The target was a bacterial methylated-DNA--[protein]-cysteine S-methyltransferase, a type of enzyme that repairs alkylated DNA. The site spanned strands, helices and loops, mixing hydrophobic side chains with charged and polar ones.

Target sequence: MLSNKIIRKTPFGPVCIIWSVSKDHPRIIQIMLSRPGLSAENRVSQLFPESKISSCAEIDHVASSIRAYLEGEDITFHLNLVDLSPFSRFQQSVLRAQHAIPRGKVSTYGLIAVHVGAPGGARAVGNVMATNPYPLIIPCHRTVLSDCRLGGFQSGITMKKALLTHEGVMFDQNGRVVCRQLHYD

Starting 66-residue minibinder: MNEFDDLLTPEQLKKVKEAYYKKRDRLRSKFLKENPEDSKENRAFLKFIMFSFKLQYLYFKKQLAE

The binder initially met the target mainly through its second helix, with Phe4 contributing from the N-terminal loop. All structures were computed rather than measured, and each reported effect rests on a prediction of interface quality.

## Mutant 1

When p.Glu34Asn, p.Phe48Leu and p.Ile49Asp were introduced, predicted binding was greatly impaired. Binder Phe48 had rested against target Met32, Thr131 and Gln154, and Ile49 against target Leu47, while Glu34 had grazed target Gln46. The mutant could not be placed reliably. Shrinking one hydrophobic side chain and charging its neighbor may have disrupted this patch.

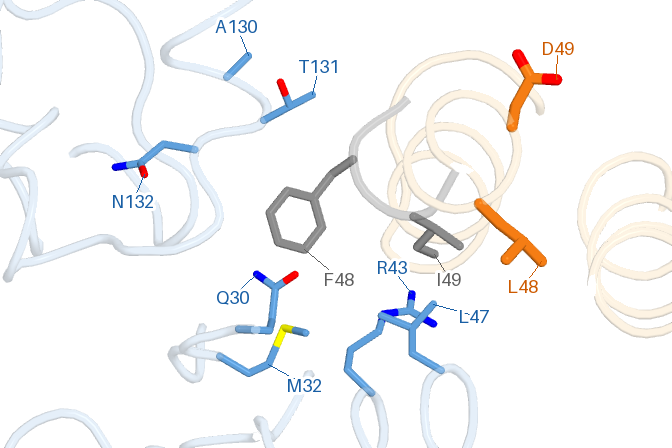
Edits p.Phe48Leu and p.Ile49Asp laid onto the earlier pose near target Met32, Leu47 and Thr131, with old side chains gray, new ones orange and target residues blue. The close-ups each come from a single predicted structure, whose polar contacts are dashed; the text goes by what most predictions agree on, which may be fewer bonds.

## Mutant 2

The predicted binding verdict for p.Tyr59Phe with p.Gln63Lys was steady, so the start remained the current lead. Binder Phe59 kept its packing against target Ile29, Asp83 and Pro86 but, lacking a hydroxyl, lost hydrogen bonds to target Tyr134 and the Asp83 backbone. Binder Lys63 gained one to the target Val21 backbone, perhaps compensating.

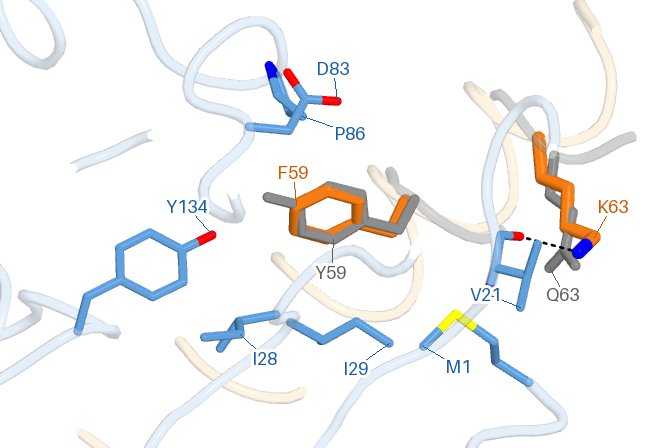
Edits p.Tyr59Phe and p.Gln63Lys near target Val21, Ile29, Asp83 and Tyr134.

## Mutant 3

The p.Glu66Phe mutant was predicted to bind more weakly than the current lead. Binder Glu66 had lain against target Lys23, where an acid plausibly fits better than an aromatic ring, although no dependable model of the complex emerged.

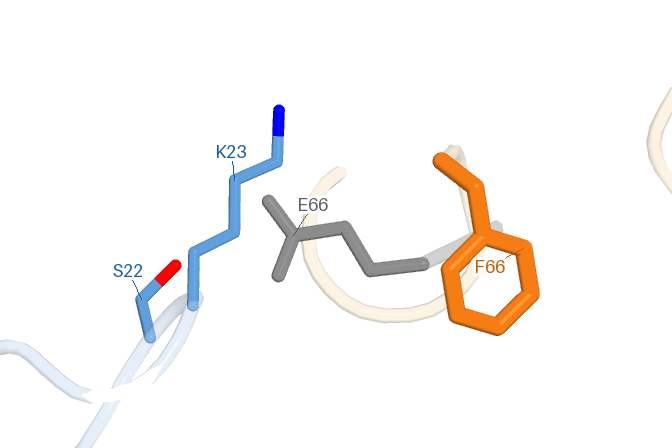
Edit p.Glu66Phe near target Ser22 and Lys23.

## Mutant 4

Introducing p.Ser52Tyr impaired predicted binding. The small binder Ser52 had formed a hydrogen bond with target Gln30. Tyrosine may have been too bulky there, but the mutant's placement was uncertain.

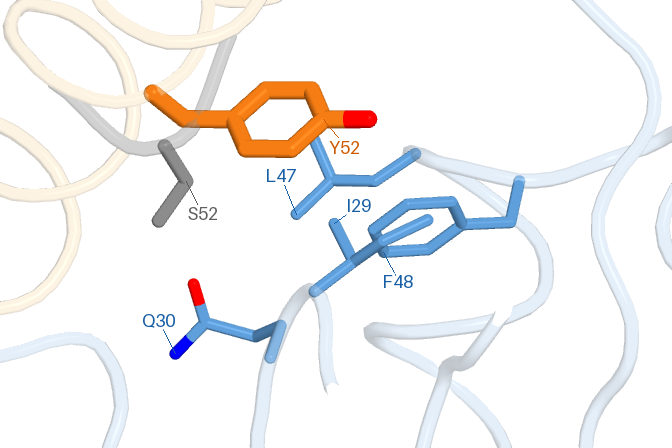
Edit p.Ser52Tyr near target Gln30 and Leu47.

## Mutant 5

With p.Ile49Ala, p.Gln56Tyr and p.Glu66Ser, modelled binding worsened. Binder Gln56 had touched target Met1 and Phe48 and hydrogen-bonded to the target Leu47 backbone, while binder Ile49 and Glu66 had met target Leu47 and Lys23. No reliable complex resulted, and no single edit could be blamed.

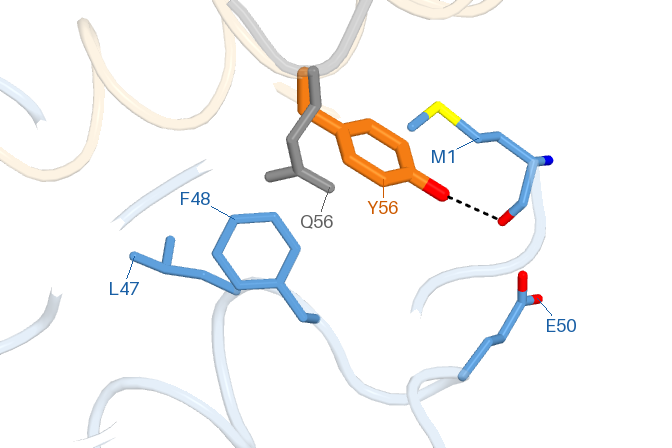
Edit p.Gln56Tyr near target Met1, Leu47 and Phe48.

## Mutant 6

The mutant carrying p.Phe45His, p.Phe48Ala and p.Tyr57Ala had weaker computed binding than the current lead. Binder Phe45 had covered target Leu38, and binder Phe48 the patch around target Met32, whereas Tyr57 had no consistent partner. Lost aromatic packing was a plausible cause, though the new arrangement was unresolved.

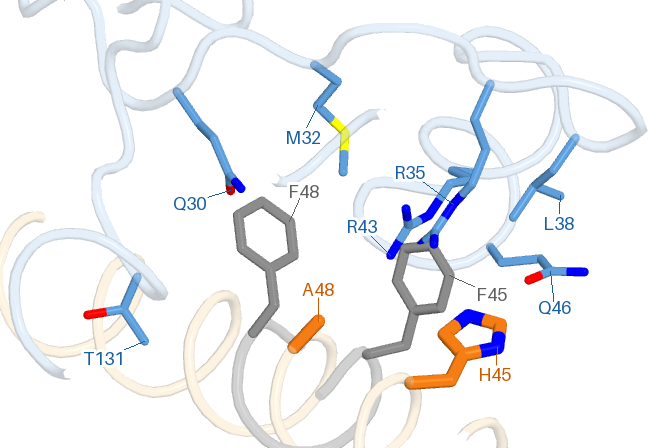
Edits p.Phe48Ala and p.Phe45His near target Met32, Leu38 and Thr131.

## Mutant 7

When p.Lys47Phe, p.Phe51Gly and p.Tyr59Val were introduced, predicted binding was impaired. The edits replaced a hydrogen-bond partner of target Asn127, a ring against target Phe87 and Thr131, and another beside target Ile29 and Pro86. Glycine may also have loosened the helix. The mutant had no trustworthy placement, and the start was retained.

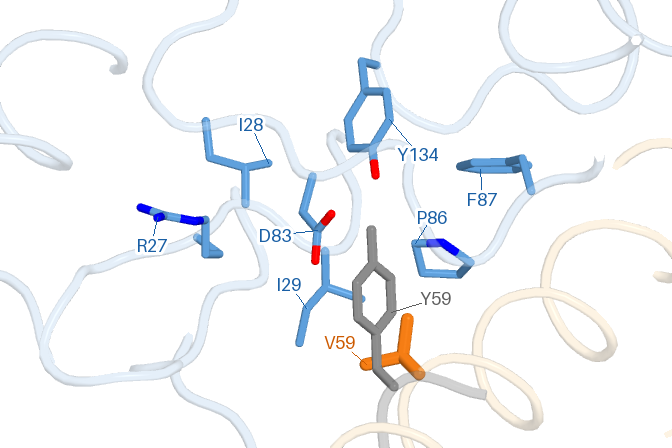
Edit p.Tyr59Val near target Ile29, Asp83 and Pro86.

## Mutant 8

The verdict for p.Gln63Asp was a large improvement in predicted binding, and this mutant became the current lead. Binder Gln63 had only brushed target Val21, whereas Asp63 formed a salt bridge with target Arg27. That charge pairing probably drove the gain. Elsewhere, binder Met1 settled against target Pro86 and Phe87, and binder Asn2 hydrogen-bonded to the target Ser85 backbone.

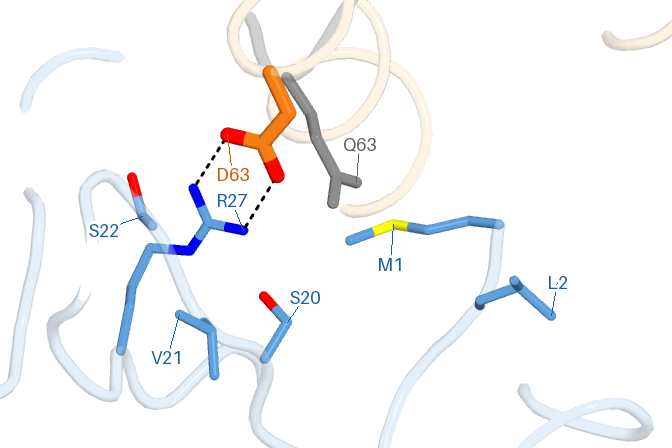
Edit p.Gln63Asp near target Val21 and Arg27.

## Mutant 9

The p.Leu58Gln mutant was predicted to bind far more weakly than the current lead. Both side chains touched target Pro86, but a polar amide is probably a poorer partner than leucine for the proline ring. Binder Met1 and Asn2 also lost their contacts with that target loop.

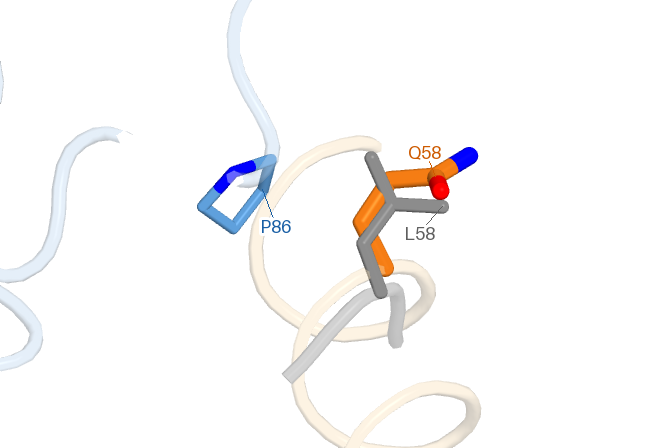
Edit p.Leu58Gln beside target Pro86.

## Mutant 10

Introducing p.Phe45Glu and p.Tyr59Ile improved predicted binding, and both were carried forward. Binder Glu45 kept contact with target Leu38 and added salt bridges to target Arg35 and Arg43. Binder Ile59 gave up the tyrosine's hydrogen bonds and nestled against target Met1 and Ile29. The new charge pairs offered a likely explanation, but neither edit was tested alone.

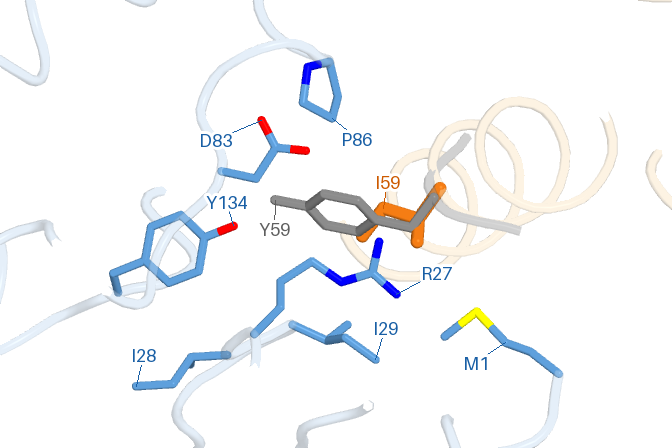
Edit p.Tyr59Ile near target Met1, Ile29 and Tyr134.

## Mutant 11

With p.Glu41Tyr and p.Phe60Trp, computed binding worsened. Binder Tyr41 leaned on target Arg35, which Glu41 had scarcely reached, and hydrogen-bonded to the target Pro36 backbone. Binder Trp60 lost the phenylalanine's faint contact with target Met1. Binder Met1 and Asn2 also lost contacts around target Pro86, which may have outweighed the local gains.

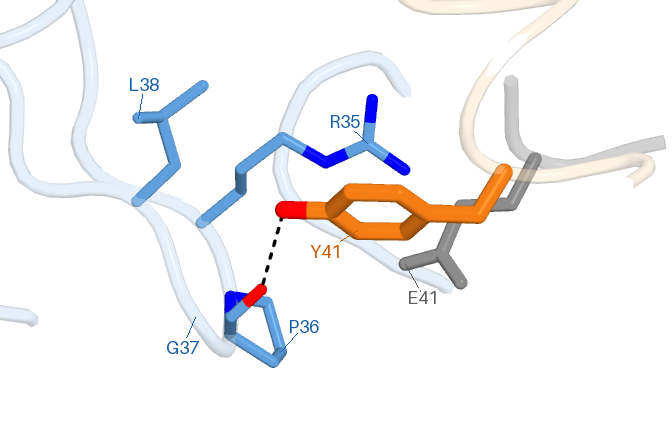
Edit p.Glu41Tyr near target Arg35 and Pro36.

## Mutant 12

Predicted binding of the p.Glu3Lys mutant was on par with that of the current lead, which was retained. Binder Glu3 had no stable partner, whereas Lys3 lay against target Pro86 and hydrogen-bonded to the backbone of target Ser85 and Phe87. Binder Met1 and Asn2 lost their contacts there, suggesting that one grip on the loop had replaced another.

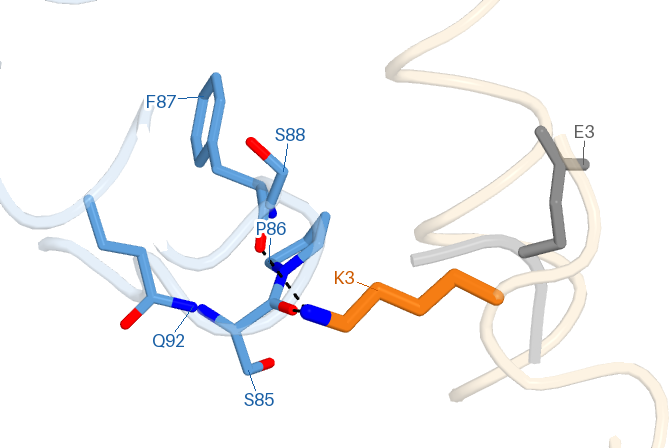
Edit p.Glu3Lys near target Ser85, Pro86 and Phe87.

## Mutant 13

When p.Glu41Gly, p.Ile49Tyr and p.Ser52Met were introduced, predicted binding fell sharply. Binder Gly41 made no lasting contact, while Tyr49 pressed against target Arg43, Gln46 and Leu47. Binder Met52 reached target Thr131 and Pro133 but lost the serine's hydrogen bond to target Gln30, and some N-terminal binder contacts disappeared. As with p.Ser52Tyr, extra bulk may have been unwelcome, although the edits were not separated.

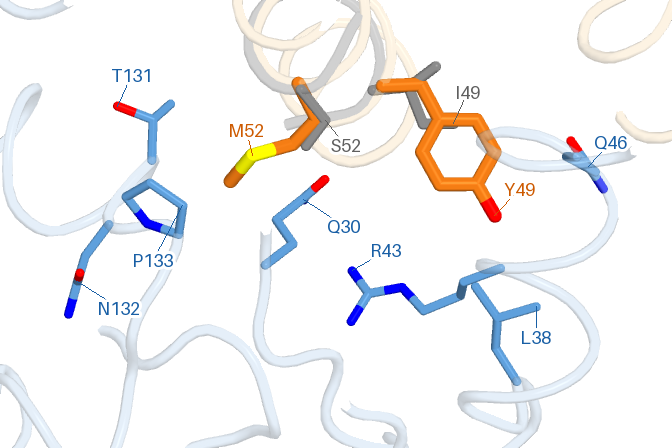
Edits p.Ser52Met and p.Ile49Tyr near target Gln30, Arg43 and Pro133.

## Mutant 14

The verdict for p.Asn2Ser was worse predicted binding. Binder Asn2 had held target Pro86 through packing and a hydrogen bond between backbones. Ser2 kept neither, and binder Met1 and Leu55 also lost contact with that proline. Because serine has the same backbone groups, the edit probably altered how the binder loop sat.

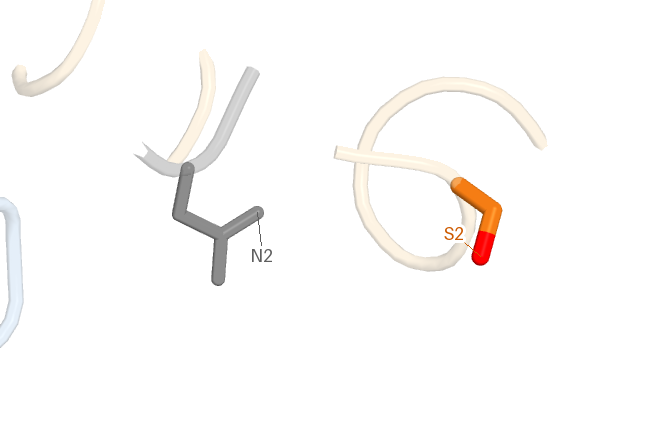
Edit p.Asn2Ser, with the old binder laid onto the new pose and no target residue near enough to draw.

## Mutant 15

The mutant combining p.Glu3Lys, p.Phe51Ala and p.Phe53Val was predicted to bind more strongly than the current lead and replaced it. Binder Lys3 again took over the target Ser85 to Phe87 loop from binder Met1 and Asn2. Binder Ala51 kept contact with target Thr131 but not Phe87, and position 53 still only skimmed target Leu47. Binder Lys23 gained a hydrogen bond to that leucine's backbone. Since p.Glu3Lys alone had been neutral, the gain apparently required at least one of the smaller side chains, for reasons the contacts left unclear.

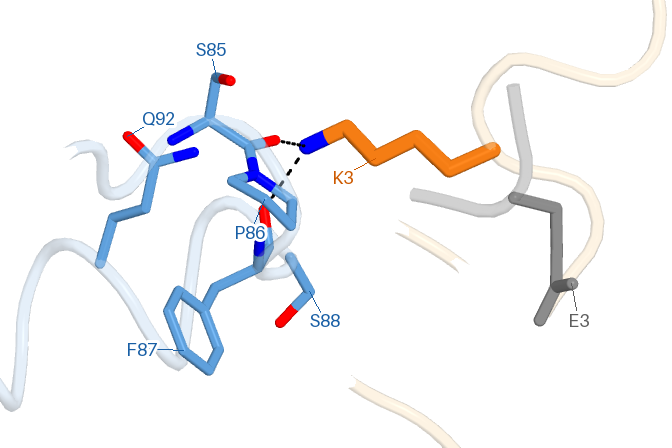
Edit p.Glu3Lys beside target Ser85, Pro86 and Phe87.

## Mutant 16

Introducing p.Leu7Lys and p.Val16Ala left predicted binding essentially unchanged, and neither was kept. Neither binder position consistently engaged the target before or after.

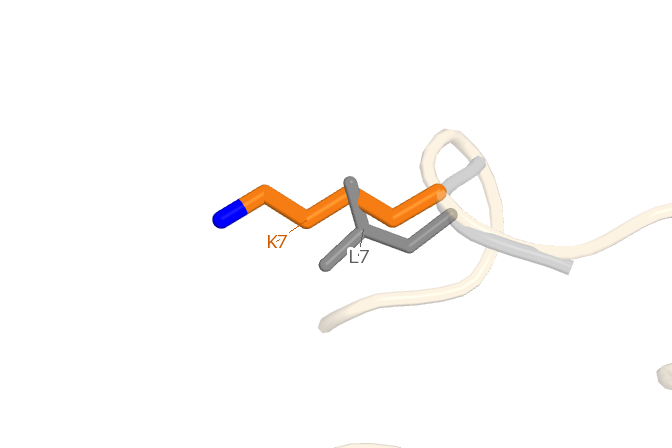
Edit p.Leu7Lys, with no target residue near enough to draw.

## Mutant 17

With p.Lys47Thr and p.Ile59Asp, modelled binding worsened greatly. Binder Thr47 lost the lysine's hydrogen bond to target Asn127 and hardly reached target Thr131. Binder Asp59 exchanged packing against target Met1 and Ile29 for a salt bridge with target Arg27, while binder Lys3 and Phe4 slipped off target Pro86. Placing a carboxylate on a hydrophobic patch may have cost more than the bridge returned, though either edit could have contributed.

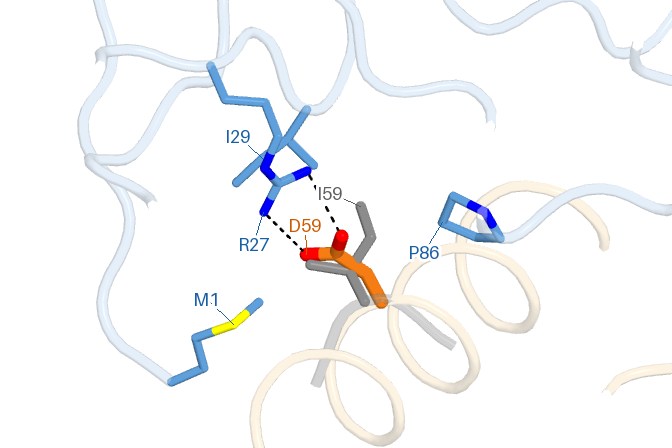
Edit p.Ile59Asp near target Met1, Arg27 and Ile29.

## Mutant 18

The mutant with p.Lys3Met and p.Glu45Lys had weaker predicted binding than the current lead. Binder Met3, lacking the lysine's amino group, lost the hydrogen bonds to the target loop. Binder Lys45 replaced the salt bridges to target Arg35 and Arg43 with a like charge near Arg35. Both changes were plausibly unfavorable.

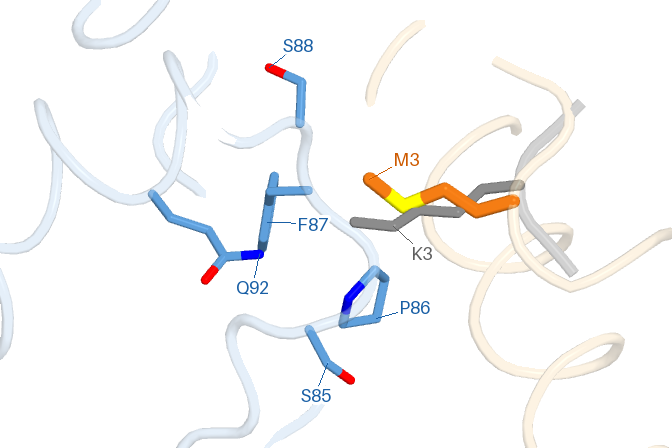
Edit p.Lys3Met near target Ser85 and Phe87.

## Final design and target preferences

Mutant 15 was the best design overall, with far better predicted binding than the start. It carried p.Glu3Lys, p.Phe45Glu, p.Phe51Ala, p.Phe53Val, p.Tyr59Ile and p.Gln63Asp.

Final sequence: MNKFDDLLTPEQLKKVKEAYYKKRDRLRSKFLKENPEDSKENRAELKFIMASVKLQYLIFKKDLAE

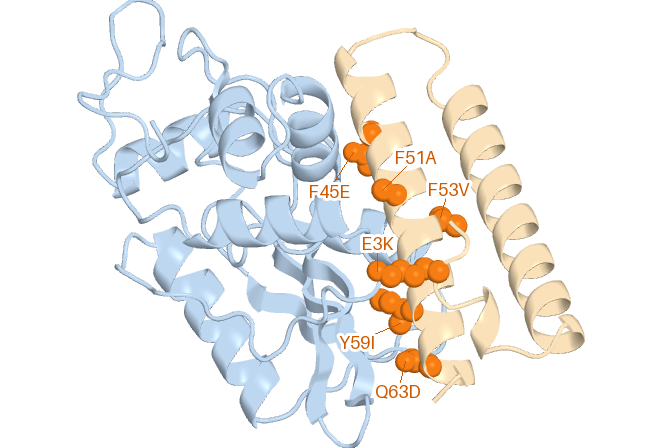
The final complex, with the target pale blue, the binder pale orange and side chains differing from the start as orange spheres.

The predictions favored a helix with a largely hydrophobic face and acids toward either end. Binder Asp63, opposite target Arg27, gave the clearest single gain. Binder Glu45 paired with target Arg35 and Arg43, and binder Glu66 with target Lys23. Between them, binder Leu58 against target Pro86 was the best-supported hydrophobic contact, accompanied by binder Phe48 on target Met32, Leu55 on target Phe87 and Pro133, and Ile59 on target Met1 and Ile29. Alanine sufficed at binder position 51.

The favored polar contacts joined the small binder Ser52 to target Gln30, Lys47 to target Asn127, Gln56 to the target Leu47 backbone and the unedited Lys62 to target Asp83. The predictions also favored an N-terminal hold on the target Pro86 loop, through either binder Lys3 or binder Met1 and Asn2.

Single edits argued against bulk at binder position 52, a polar amide at 58 and an aromatic ring at 66. Combined edits argued, less directly, against shrinking binder Phe48, a positive charge at 45 and acids at 49 or 59. Added contacts, even salt bridges, did not ensure better predicted binding when existing packing or hydrogen bonds were lost.